# Shaping a minibinder against a bacterial NYN domain protein

The target is a bacterial NYN domain-containing protein, or possibly one domain of it: MLNKENNFAFIDAQNVYKGVKRDLGWSIDWFRFRVYLNHKYRVTQAYLFIGFIPEHNDIYDELQKAGFILKFKPVLPNGNDGVKGNVDADLVLQAMVDYQKYDKAILVTSDGDFYSLARHLYNNKKLLAVLSPHRKTCSSLLRKSARDKMAYLDTLKEKLAKRV

The starting design is a 73-residue minibinder: MSKKDAKKAIRILKKLLRENPGSSLPVLFDEEDGGLYFIYVAAKRPKSKPRKLYKVSSFEEFMDVYENEVLKQ

The predicted pose of the binder on its target:
């Protein structure tokens, strides 16, 4: 009998890409990641929240072709606004709008600003995992909120890294 | 499915790509679960249709999906 779980992933794209690159030294192959999310977590819809930069159209096309649903937010020139706050509200909103559509959610971020979403999903038995690049650079507040649902990408280079 | 069968399926998918310029077809065979994963995006796919991630575990299942779903896009 096939697995009937219908899980959604909500991905803070810039946080994860930069975290893997900075902390682990490799670049994510996004199609491999999409397959991994399906295989490991039964993810049927994967949302990728990313700031829109017009010069990066080729990257966005590749991400869509890899099976992600892109949610764009304009990037404004601002000392603080180009940071975590620009996508946080959109990600949380999507996770709550879709709440009745998924069995469990996977959050992909190291950003502590998602602690309340992680805790809410955890307490309601709707959190399957929080995937973060590296434990040492992951927010302690996020880790405390997700508890045993934390998982890390640092051991997954062979599965997830772009091939040369 | 076996690695040999996955290579056969990938060859068929590569032929589809060559015959349809402007299309894309990411494909991955996962040896751990024996699954062949792929997405086919036709060159002029309507914007409203979602991109489906296919997973097939046998060559028979691949051919069924290929003939009944992929070729009809």
């Amino acid at each position: 009998m096939l697995n009937k779980e219908n899980n959604f992933a909500f991905i803070d794209a810039q946080n994860v890409y930069k975290g893997v690159k900075r902390d682990l030294g490799w670049s994510i192959d996004w199609f491999r990641f999409r397959v991994y999310l399906n295989h490991k977590y039964r993810v049927t819809q994967a949302y990728l929240f990313i700031g829109f930069i017009p010069e990066h159209n080729d990257i966005y096309d590749e991400l869509q072709k890899a099976g992600f649903i892109l949610k764009f937010k304009p990037v404004l020139p601002n000392g603080n606004d180009g940071v975590k706050g620009n996508v946080d509200a959109d990600l949380v909103l999507q996770a709550m709008v879709d709440y009745q559509k998924y069995d469990k959610a996977i959050l992909v971020t190291s950003d502590g600003d998602f602690y309340s979403l992680a805790r809410h999903l955890y307490n309601n038995k709707k959190l399957l995992a929080v995937l973060s690049p590296h434990r040492k650079t992951c927010s302690s507040l996020l880790r405390k909120s997700a508890r045993d649902k934390m998982a890390y990408l640092d051991t997954l280079k062979e599965k997830l890294a772009k091939r040369v | 499915m076996s690695k040999k069968d996955a290579k056969k399926a990938i060859r068929i998918l590569k032929k589809l790509l060559r015959e349809n310029p402007g299309s894309s077809l990411p494909v991955l065979f996962d040896e751990e679960d024996g699954g062949l994963y792929f997405i086919y995006v036709a060159a002029k796919r309507p914007k409203s249709k979602p991109r489906k991630l296919y997973k097939v575990s046998s060559f028979e299942e691949f051919m069924d999906v290929y003939e009944n779903e992929v070729l009809k896009q």

Every statement about binding comes from a computed assessment of a predicted structure, with nothing measured.

## The binder's acidic loop and its flanking strands

The first variant carries E32N, in a binder loop, and its predicted affinity is lower. Binder E32 forms a salt bridge with target K159, whereas the asparagine variant cannot be placed confidently on the target. A shorter, neutral side chain is probably a poor partner for the lysine.

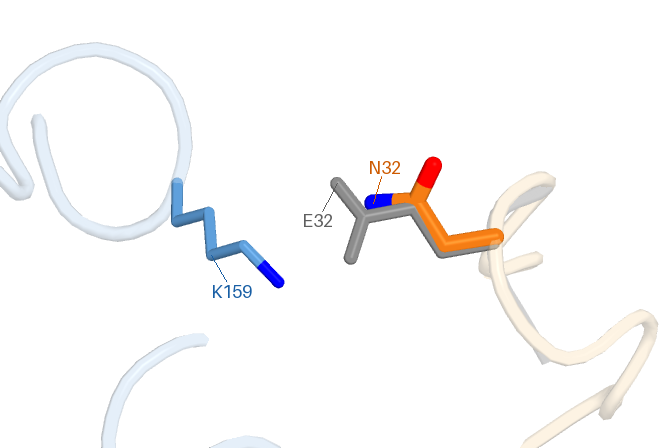
E32N near target K159, overlaid on the earlier pose, with the old side chain gray, the new one orange and the target residue blue. Each close-up shows one of several predicted models, with close polar atoms joined by dashes; the description keeps to bonds found in a majority of the models.

P26A, in the binder's first strand, reduces predicted binding. The proline rests against target F31, and with alanine no reliable pose emerges. A lone methyl group may offer the aromatic ring too little surface.

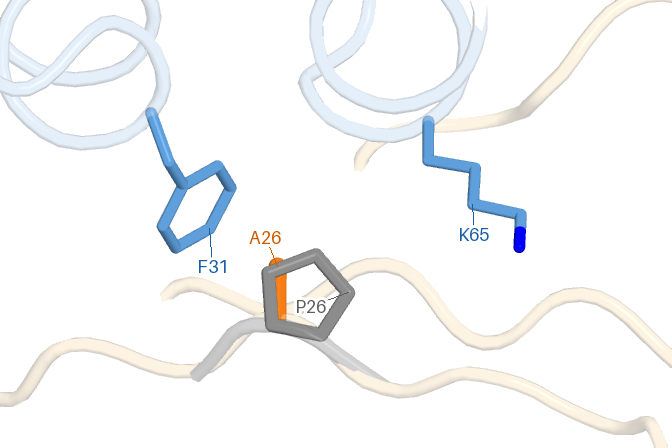
P26A on the earlier pose, with target F31 and K65.

With P26L, the modelled interface also deteriorates. Leucine has more nonpolar surface to offer target F31, yet the binder's placement is uncertain, which suggests that shape matters here more than hydrophobicity alone.

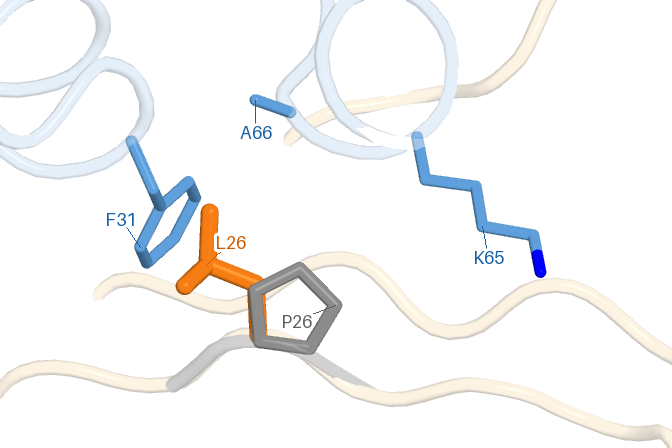
P26L on the earlier pose, beside target F31, K65 and A66.

One position along the strand, V27Y lowers predicted affinity. The valine only grazes target F31, and the variant has no dependable pose, so contacts explain little. Since side chains alternate sides along a strand, this one may mainly support the binder's own fold.

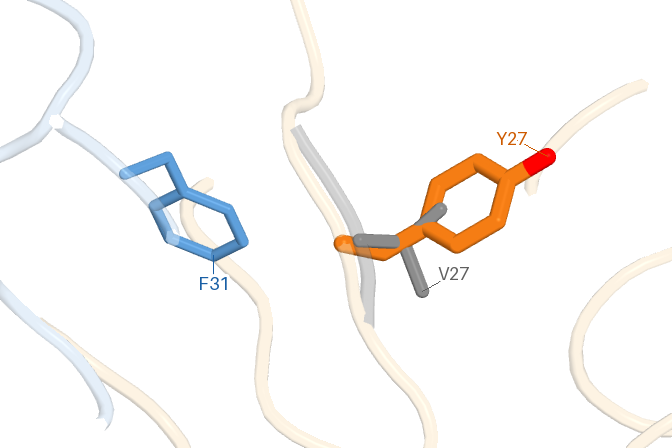
V27Y and target F31, shown in the earlier pose.

In the second strand, Y37M decreases predicted affinity. The tyrosine lies against target V35, while methionine leaves the complex poorly defined. A flexible chain may be unable to replace a broad, rigid ring.

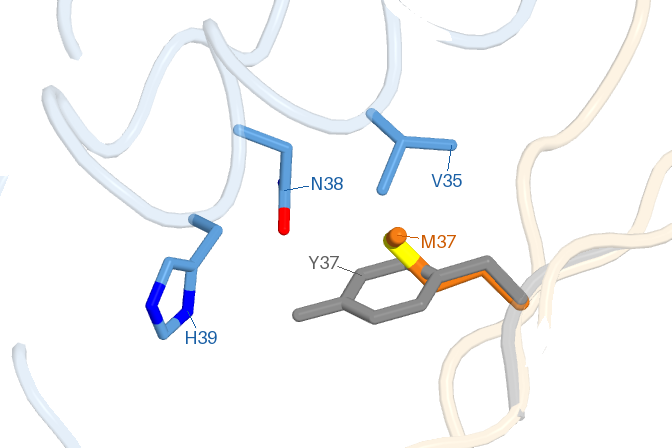
Y37M overlaid on the earlier pose, with target V35, N38 and H39.

Predicted binding is reduced by Y37F as well. The ring that meets target V35 is retained, but the model finds no convincing arrangement. The missing hydroxyl therefore seems to matter, although the contacts reveal no hydrogen bond for it.

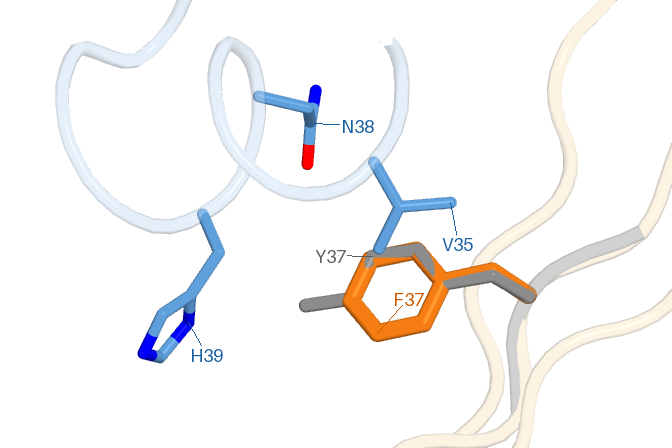
Y37F in the earlier pose, near target V35, N38 and H39.

Back in the first strand, V27D gives lower predicted affinity. Valine's glancing contact with target F31 gives way to an uncertain pose. Aspartate and tyrosine differ greatly, so their shared result may reflect a need for valine's compact, nonpolar shape. The starting sequence remains the working design.

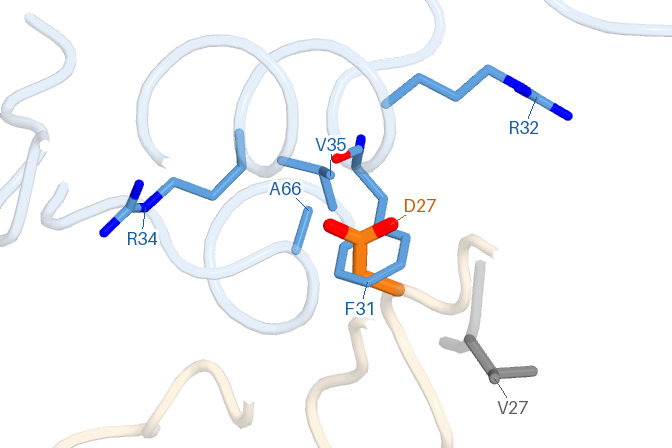
V27D on the earlier pose, among target F31, R32, R34, V35 and A66.

The loop mutation D33F improves the modelled interface greatly. Aspartate touches target H39 and hydrogen-bonds to it; phenylalanine gives up that bond but lies against target V35, H39 and K159. Binder L53 also gains contact with target V35. Covering this patch with a ring appears to be worth much more than the polar bond, and D33F enters the working design.

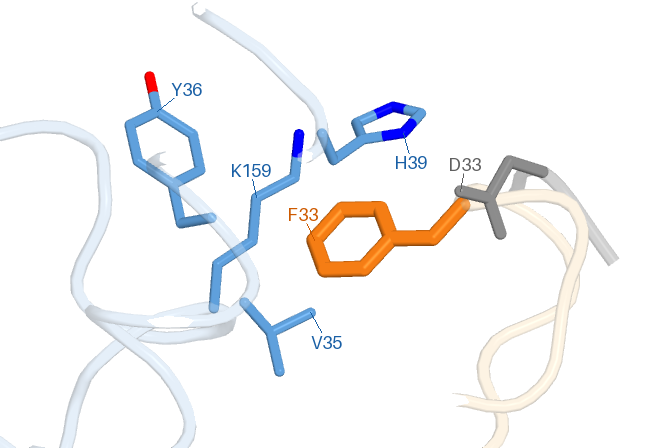
D33F with target V35, Y36, H39 and K159.

On this background, E32I makes predicted affinity far lower. Isoleucine cannot form glutamate's salt bridge with target K159, and the binder has no trustworthy placement. Together with E32N, this points to a need for the negative charge, even beside a position that welcomes a nonpolar ring.

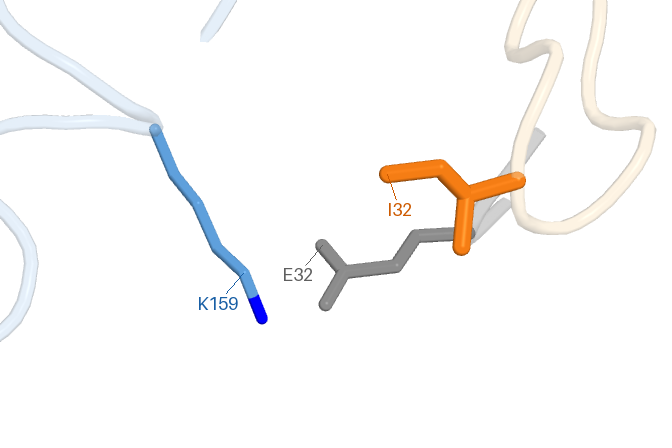
E32I and target K159, overlaid on the earlier pose.

Predicted binding falls sharply with Y37R. In the working design the tyrosine sits against target V35 and N38, but the arginine variant cannot be positioned with confidence. A flexible, charged chain probably suits the valine poorly, and none of the replacements tried offers both a ring and a hydroxyl.

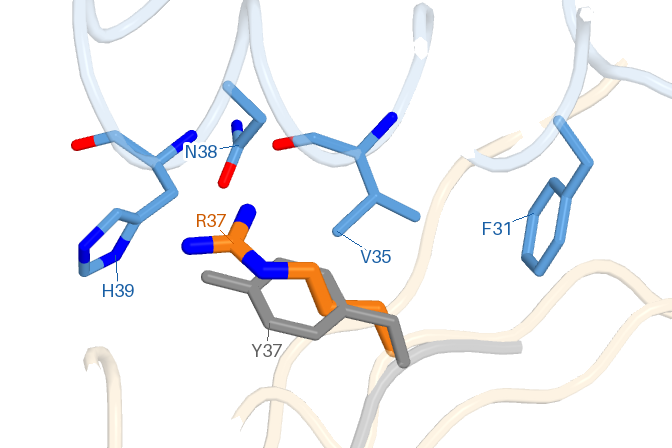
Y37R on the earlier pose, with target F31, V35, N38 and H39.

## Around target F31 and K65

P26N raises predicted affinity. Asparagine keeps proline's contact with target F31 and adds a hydrogen bond to the backbone of target K65, although binder R51 loses its packing against target Q64. The side chains of alanine and leucine cannot make such a bond, which may explain their different results, though they were tried before D33F. The working design now carries D33F and P26N.

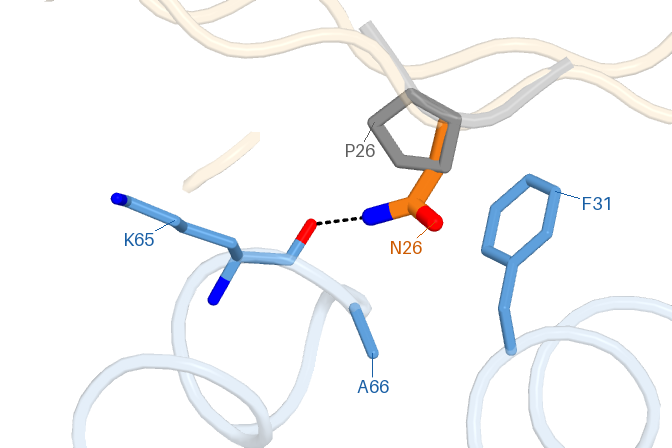
P26N beside target F31, K65 and A66.

K52P, in a binder loop, leaves predicted binding essentially unchanged. Neither lysine nor proline makes a lasting contact with the target, and the loop seems to tolerate the stiffer residue. The working design keeps K52.

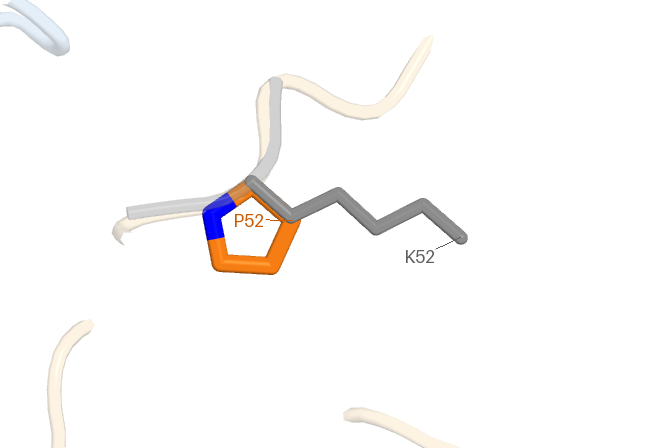
K52P, with no target residue near enough to draw.

With F38N, in the binder's second strand, the modelled interface deteriorates severely. The phenylalanine merely brushes target F31, so direct contact does not explain why the variant lacks a reliable pose. The ring may instead brace the binder's core, holding its neighbours Y37 and I39 in position.

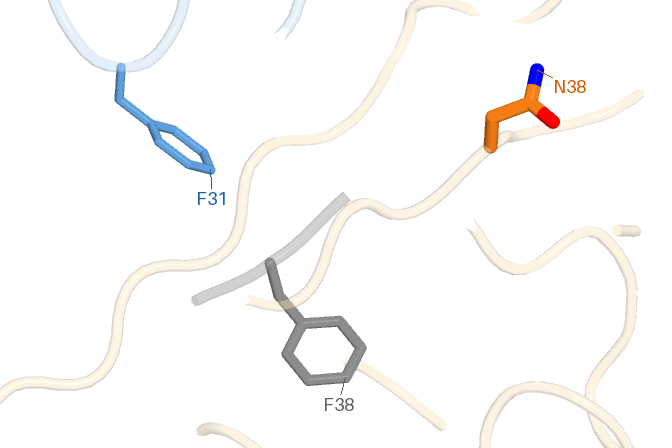
F38N in the earlier pose, with target F31.

Predicted affinity increases with the loop mutation R51Y. Arginine only skims target Q64, K65 and G67, whereas tyrosine settles against Q64 and K65. Both of these polar residues have nonpolar stretches in their side chains, which a flat ring can plausibly cover. R51Y joins D33F and P26N in the working design.

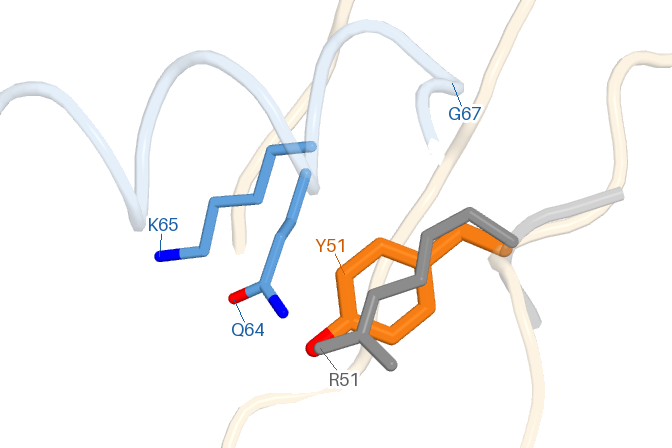
R51Y with target Q64, K65 and G67.

I39Y, in the second strand, strongly reduces predicted binding. Tyrosine retains isoleucine's contacts with target F31 and A66, reaches target R34 and G67, and hydrogen-bonds to R34. Elsewhere, binder F33 gains a backbone hydrogen bond with target H39, while the salt bridge between binder K47 and target D61 disappears. The larger ring may shift the binder at that bridge's expense, but the contacts do not fully explain so large a drop. Added contacts do not guarantee a better fit.

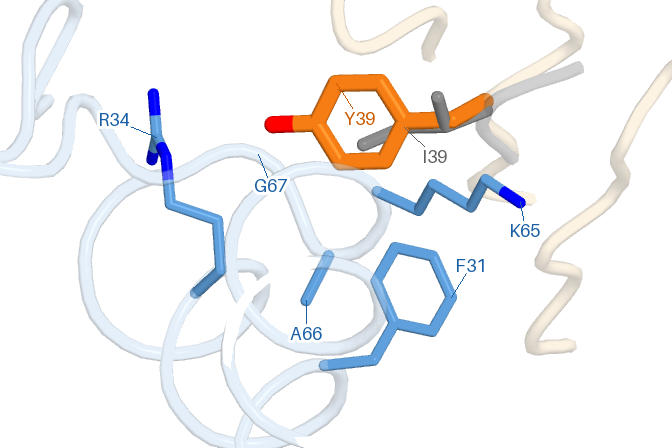
I39Y among target F31, R34, K65, A66 and G67.

For N26I, predicted affinity is lower. Isoleucine still touches target F31 but loses the hydrogen bond to the backbone of target K65, supporting the inference that this bond is asparagine's advantage. The working design retains N26.

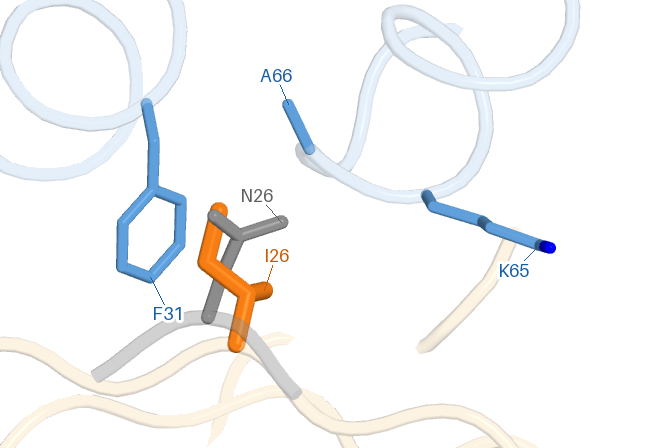
N26I beside target F31, K65 and A66.

## The whole interface

The best design overall combines P26N, D33F and R51Y, and its predicted affinity is far higher than that of the start, with a confidently modelled interface.

Its sequence is: MSKKDAKKAIRILKKLLRENPGSSLNVLFDEEFGGLYFIYVAAKRPKSKPYKLYKVSSFEEFMDVYENEVLKQ

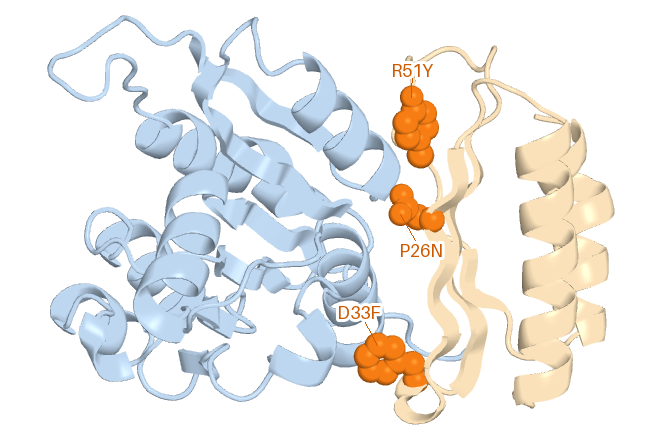
The final complex, with the target pale blue, the binder pale orange and the side chains from P26N, D33F and R51Y as orange spheres.

The predictions favor a binder that covers target F31 and V35 with well-fitted, largely nonpolar side chains. Binder L28 and L53 touch both, binder I39 meets target F31 and A66, and binder Y37 lies against target V35 and N38. Aromatic rings are favored in the loops: phenylalanine at 33 against target V35 and H39, and tyrosine at 51 against target Q64 and K65.

Around that patch, they favor specific polar partners: glutamate at 32 for target K159, and asparagine at 26 for the backbone of target K65. Binder K47 also pairs with target D61, and binder S24 and P50 touch target K65 and I69 respectively, though no variant tests these positions directly.

For higher predicted affinity, avoid removing the binder's charge at 32, using a purely nonpolar side chain at 26, replacing the tyrosine at 37 or enlarging I39 to tyrosine. Binder V27 and F38 are also best kept, despite how lightly they touch the target.